# Substitutions in a minibinder against a DUF5071 domain

A tryptophan on one of the target's helices is the most distinctive residue of the binding site, which also takes in neighbouring helices and a loop. The target is a DUF5071 domain-containing protein from Alphaproteobacteria, and the binder is a helical minibinder of 72 residues. All structures and binding changes described here were computed, not measured in the laboratory.

Target sequence: MTQEAVSRLCRIVPVLSDQLGPAQLDAAVRLLDALVHPLSSDDIRALMRLLPREGDLAHGLNWTILHAIEASPDWPLWDTLEDRESERVRIFLVRLANDGCHPPWERGEG

Starting binder: PSAYEENRERFLREFARKAEEFLERRGLSLEGLPPDAQRDILEEMRPFVGFDGSLEALREMVREARAFRAAQ

Predicted structure:
């Protein structure tokens, strides 16, 4: 189950982007500020679907969401980090590795 | 002020703090360095601050955030 703020954010747009209009951007920021922390696994999955796949920064909201996700005790969700072609996934994996956390598919390989 | 403007100021402040933490821990400065040396530092900074944009976008963001903080 996702929290109300996440559900409302998903209804604003299918994906966040630098192309958001001022009203959409303002609404998105208000909802992100209203998030109840820590995020649940369902909240994380919903927010990850909102992030653009290209190098689009969504006015810095990508950065805000990344850090909110990493603050959750449910993180990492390894099944969300399987697409090595995604630069965002690569960044998550490097940051996890720096904290000593390695994905199960790489465990035991030299 | 709008939620966007408040968020932008908070973002710039926190981003500047994180970028400066990276530089301070490593005893590095971007000032006066040739582009190749700056690029190497920014490549290493990128995962530390959690930035998934291009290196050019990171360089611009670092410049903007540092200018914002200097104006505080």
């Amino acid at each position: 189950m996702t929290q109300e703020a996440v559900s409302r954010l998903c209804r604003i747009v299918p994906v966040l982007s630098d192309q958001l209009g001022p009203a959409q951007l303002d609404a998105a920021v208000r909802l992100l500020d209203a998030l109840v922390h820590p995020l649940s696994s369902d909240d994380i999955r919903a927010l990850m679907r909102l992030l653009p796949r290209e190098g689009d920064l969504a006015h810095g909201l990508n950065w805000t969401i990344l850090h909110a996700i990493e603050a959750s005790p449910d993180w990492p969700l390894w099944d969300t980090l399987e697409d090595r072609e995604s630069e965002r996934v690569r960044i998550f994996l490097v940051r996890l590795a720096n904290d000593g956390c390695h994905p199960p598919w790489e465990r035991g390989e030299g | 002020p709008s939620a966007y403007e408040e968020n932008r100021e908070r973002f710039l402040r926190e981003f500047a703090r994180k970028a400066e933490e990276f530089l301070e821990r490593r005893g590095l400065s971007l000032e006066g360095l040739p582009p190749d040396a700056q690029r190497d530092i920014l490549e290493e900074m990128r995962p530390f601050v959690g930035f998934d944009g291009s290196l050019e976008a990171l360089r611009e963001m670092v410049r903007e955030a540092r200018a914002f903080r200097a104006a505080q």

In the starting model, the binder's first helix lay across target V29, D33 and the tryptophan, W63. Its second helix met target H67, E87 and R95, and the following loop reached L57 and R88. Each trial was compared with the working design, the best one up to that point.

Trial 1. Variant A3W behaved as a severely compromised binder in the prediction and yielded no reliable complex. Binder A3, in the first helix, had rested against target D26, V29 and R30, with a backbone hydrogen bond to D26. So close an approach probably left no room for an indole ring. The substitution was discarded.

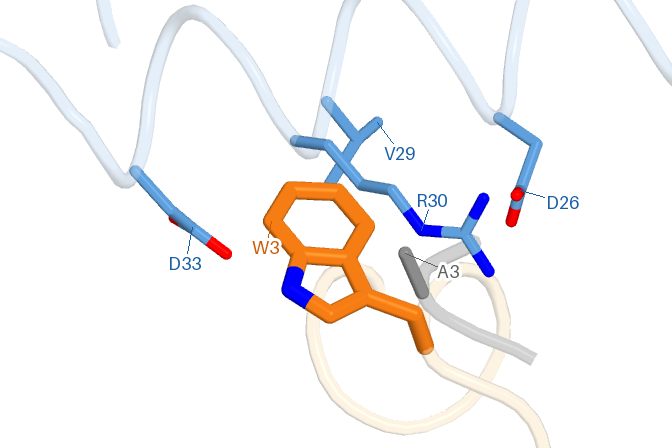
A3W overlaid on the earlier pose near target D26, V29, R30 and D33, with the old side chain gray, the new one orange and target residues blue. These views use one predicted model apiece and draw its polar contacts as dashes; only those that persist from model to model count as bonds in the text.

Trial 2. The binder bearing N7H/S54E was predicted to hold the target better than the working design. In the first helix, N7 had touched target V29, whereas the larger histidine also reached L61. Loop residue S54 had lacked a stable contact, and its replacement lay near the like charge of the target's own E54. The added packing was the more obvious explanation, but neither substitution was tested alone. Both were kept.

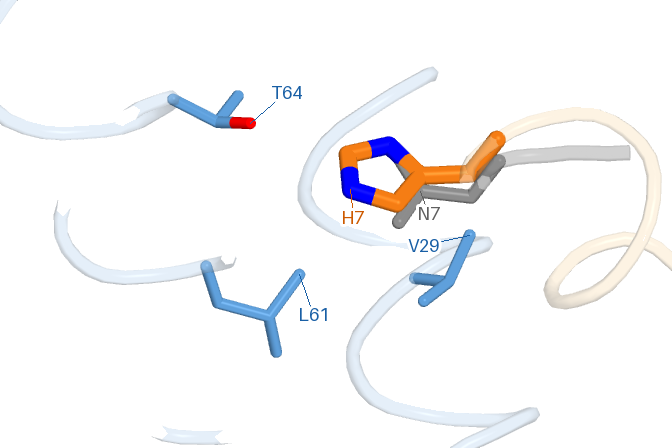
N7H with target V29, L61 and T64.

Trial 3. Variant R8L was classed as affinity-enhancing by the prediction. Arginine and leucine alike only grazed target H59 from the first helix, so direct contact did not explain the gain. Binder Y4 acquired a hydrogen bond to H59, suggesting an indirect effect on how the helix was seated. L8 joined the working design.

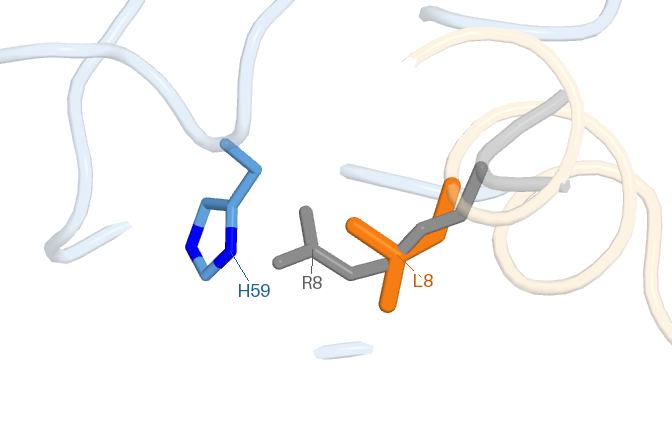
R8L beside target H59.

Trial 4. E14F/D52K was judged a large loss for predicted binding, with no dependable pose, and was rejected. Binder E14 had lain against target W63, and loop residue D52 had formed a salt bridge with target R88. Lysine would have turned that attraction into repulsion, while phenylalanine may have crowded W63. Their effects could not be separated.

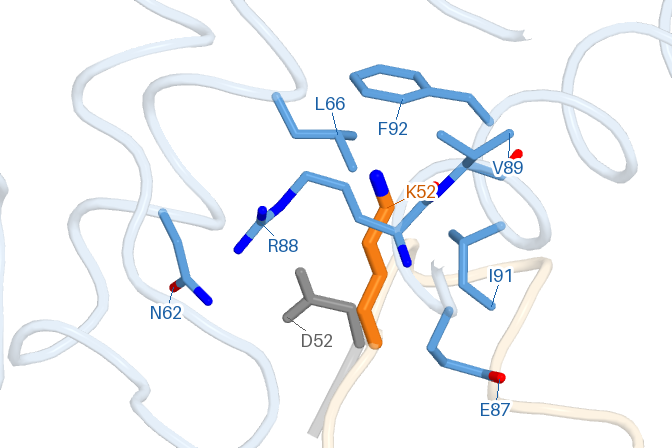
D52K overlaid on the earlier pose, with target residues including N62, E87, R88 and I91.

Trial 5. D52P was a loss for modelled binding. The proline packed against target L57 but gave up the salt bridge to R88. Elsewhere, binder Y4 gained contact with target V29, and binder R46 lost contact with target I91. In this background, the new nonpolar contacts apparently did not repay the losses, and D52 was retained.

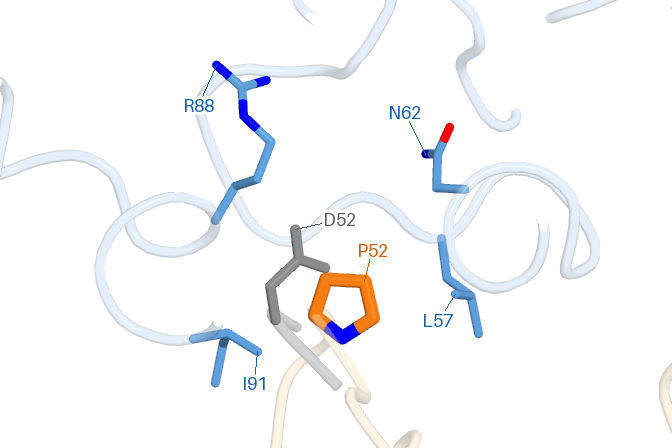
D52P with target L57, N62, R88 and I91.

Trial 6. Variant A3L/Y4F/R10D/P47E behaved as a much poorer binder in the computation, which found no credible pose. Binder A3 had touched target V29, Y4 had hydrogen-bonded to H59, R10 had paired with D33, and P47 had packed on V94. The substitutions added bulk at position 3, removed the tyrosine hydroxyl, set an acid opposite D33 and put a charge beside V94. Any of these could have contributed, and none was kept.

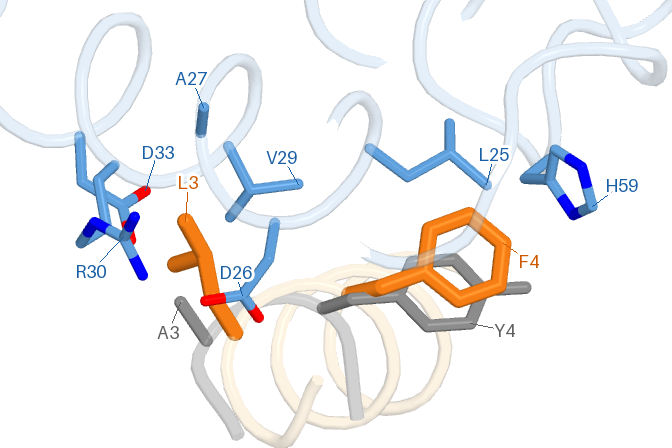
Y4F and A3L overlaid on the earlier pose, with target residues including L25, D26, V29 and H59.

Trial 7. The binder bearing F48Y was expected to bind about as well as the working design. This second-helix position hydrogen-bonded to target R95 through its backbone both before and after the change, which probably made the added hydroxyl unimportant. The working design kept F48.

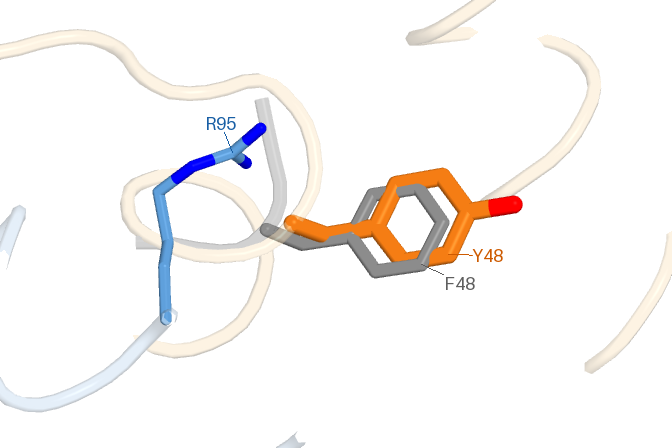
F48Y beside target R95.

Trial 8. Variant L8I/R10G/F48Y/D52L was predicted to be strongly affinity-lowering and could not be placed reliably on the target. Binder L8 had only brushed target H59, and F48Y had been neutral alone. The likelier causes were the removal of the salt bridges from binder R10 to target D33 and from binder D52 to target R88, or weakening of the first helix by glycine. The set was discarded.

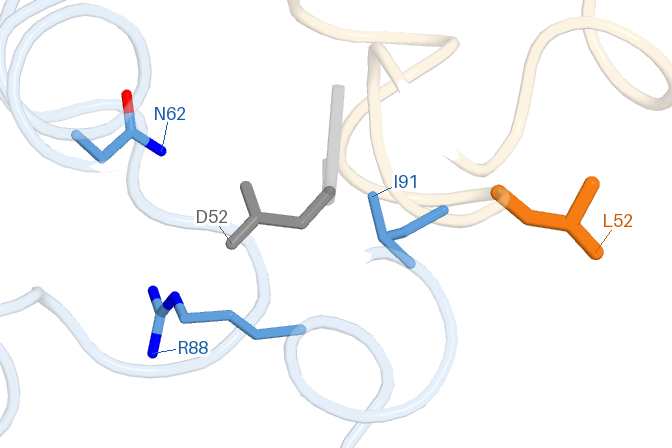
D52L overlaid on the earlier pose near target N62, R88 and I91.

Trial 9. K18L/P47V/F48Y/D52P amounted to a gain for predicted binding. In the first helix, L18 reached target W63, where lysine had made no lasting contact. Binder V47 preserved the packing on target V94, and both V47 and Y48 kept their backbone hydrogen bonds to R95. P52 gave up target R88 but now lay against L57, N62 and W63, forming a backbone-to-backbone hydrogen bond with D56. Because D52P alone had been unfavorable, its companions may have let the loop settle differently. All four were carried forward.

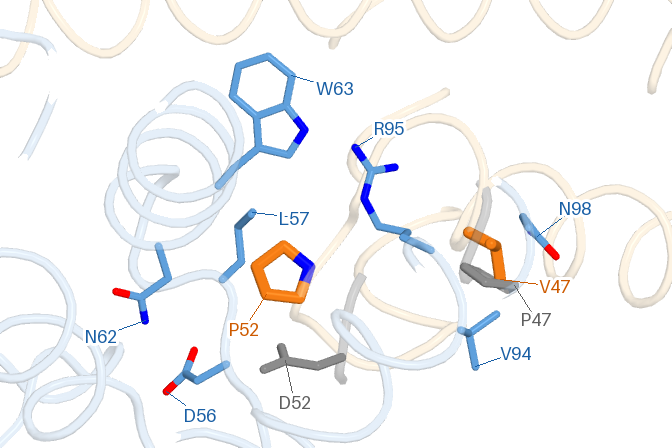
D52P and P47V with target D56, L57, N62, W63, V94, R95 and N98.

Trial 10. M61R was a large loss for computed binding. Binder M61, in the third helix, had lightly touched target L57, whereas arginine skimmed H59 and G60. Binder P52 lost its hydrogen bond to target D56 and its packing on N62 and W63, and touched R88 instead. A long, charged side chain here seemed to unseat the nearby loop, and methionine was retained.

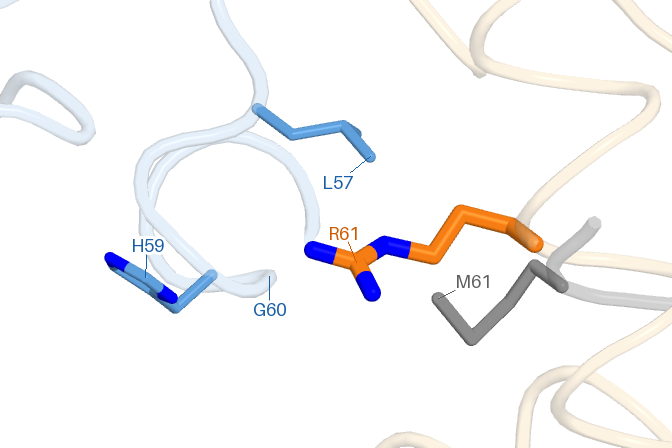
M61R with target L57, H59 and G60.

Trial 11. Variant A57E behaved as a greatly improved binder in the model. Alanine at this third-helix position had made no persistent contact. Glutamate packed against target D56 and L57 and hydrogen-bonded to the L57 backbone, which apparently outweighed the like charges of target D18 and D56 nearby. Around target W63, binder E14 gained a hydrogen bond, F15 gained packing, and V49 exchanged a backbone hydrogen bond for packing. E57 entered the working design.

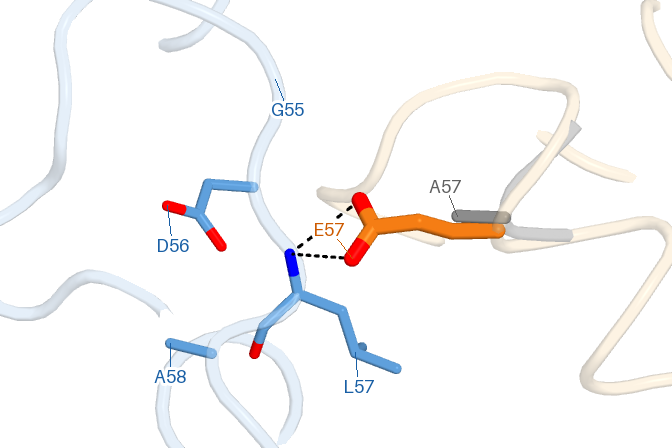
A57E with target G55, D56, L57 and A58.

Trial 12. The binder bearing P52D was predicted to hold the target far less well than the working design. Aspartate restored the salt bridge to target R88 and hydrogen-bonded to N62, but lacked the proline's backbone bond to D56 and its packing on L57 and W63. Binder E14 also lost its hydrogen bond to W63. The preference seen in trial 5 had reversed, suggesting that proline was the better residue only when the loop could lie against target D56 and W63. P52 stayed.

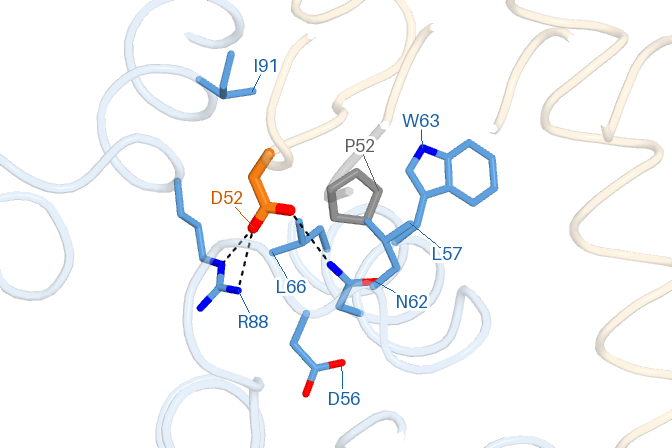
P52D with target residues including D56, L57, N62, W63 and R88.

Trial 13. Variant F15W was rated as sharply affinity-lowering in the prediction, and no trustworthy complex emerged. Binder F15 had packed on target W63 from the first helix, as had F11, E14 and L18. The larger ring probably did not fit among these neighbours, and phenylalanine was retained.

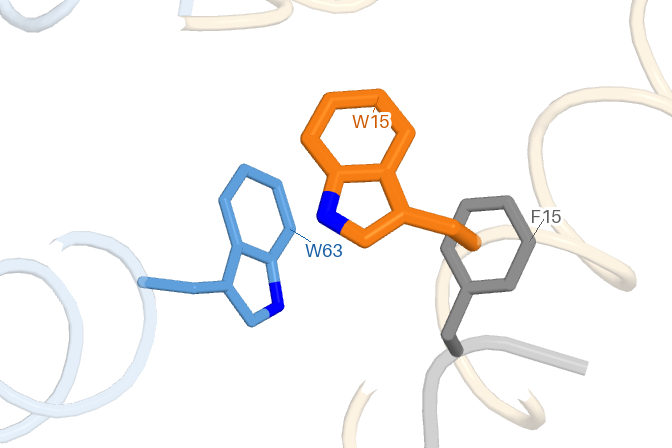
F15W beside target W63.

Trial 14. L8R/V49P/P52I/M61R came out as a large loss for predicted binding, without a reliable pose. Binder L8 had grazed target H59, V49 had contacted W63 and H67, P52 had bonded to D56, and M61 had packed on L57. The set undid the favorable R8L, repeated the unfavorable M61R and replaced the loop proline, while P49 may have distorted the end of the second helix. No single cause could be assigned, and all four were dropped.

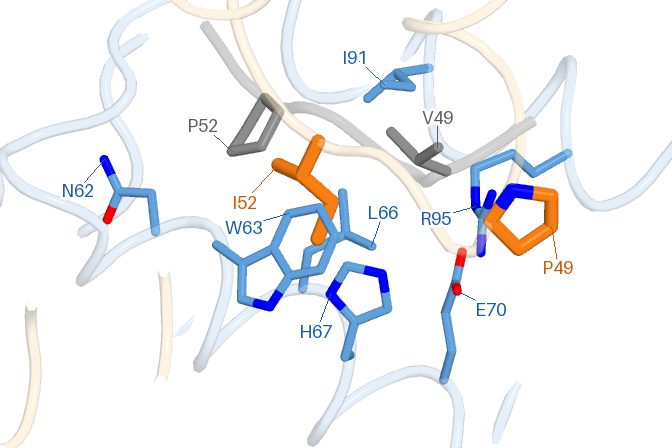
P52I and V49P overlaid on the earlier pose, with target residues including N62, W63, H67 and R95.

Trial 15. H7F was a loss for modelled binding. Phenylalanine kept the packing on target V29, G60 and L61 and added T64, but could not make the hydrogen bond that binder H7 by then formed with the backbone of target H59. At target W63, binder E14 lost its hydrogen bond, and F15 and V49 lost their packing. The position appeared to favor a ring with a polar group, so histidine stayed.

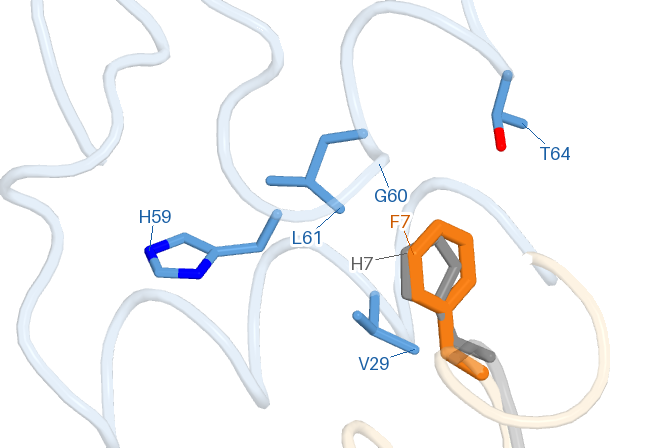
H7F with target V29, H59, G60, L61 and T64.

Trial 16. Variant E57K behaved as a badly compromised binder in the prediction. Lysine might have seemed suited to the acidic target residues D18 and D56, yet it only brushed D18 and G55. The hydrogen bond to the target L57 backbone disappeared, as did binder E14's hydrogen bond and F15's packing with W63. A specific backbone interaction seemed to matter more than complementary charge, and E57 was kept.

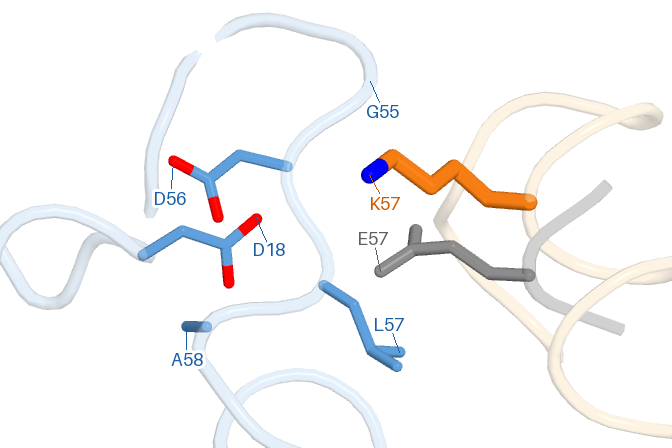
E57K with target D18, G55, D56, L57 and A58.

Trial 17. The binder bearing E57S was expected to bind much more weakly than the working design. Serine made only glancing contact with target G55, losing the glutamate's packing and hydrogen bond, and the gains around W63 from trial 11 were undone. Together with the alanine and lysine results, this suggested a need for both length and a hydrogen-bond acceptor. The substitution was rejected.

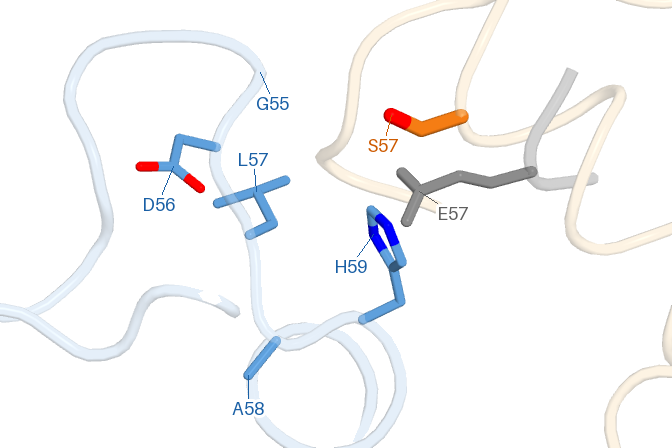
E57S with target G55, D56, L57, A58 and H59.

The best design overall was that of trial 11, carrying N7H/R8L/K18L/P47V/F48Y/D52P/S54E/A57E. Its interface was modelled with confidence, and it was predicted to bind far better than the starting design.

Final binder: PSAYEEHLERFLREFARLAEEFLERRGLSLEGLPPDAQRDILEEMRVYVGFPGELEELREMVREARAFRAAQ

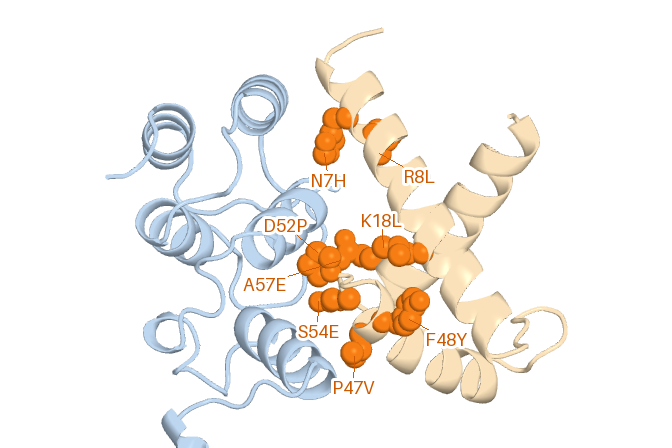
The final complex, with the target pale blue, the binder pale orange and the side chains that differ from the start as orange spheres.

The predictions favored a binder that enclosed target W63 and gripped the loop just before it. W63 was surrounded by nonpolar binder residues F11, F15, L18, V49 and P52, with a hydrogen bond from E14. The target loop was best served by hydrogen bonds to its backbone, from binder E57 to L57, H7 to H59 and P52 to D56. It also suited nonpolar packing on L57 from binder F11, F51 and M61, and leucine was preferred to arginine at binder position 8. Binder salt bridges from R10 to target D33 and from R46 to target E87 persisted at the edges, as did backbone bonds from positions 47 to 49 to target R95 and H67, although their value was not tested separately.

The predictions disfavored tryptophan at binder positions 3 and 15, phenylalanine at 7, arginine at 61, and lysine or a short side chain at 57. Proline at 52 was favored over aspartate only in a background where it reached target D56 and W63.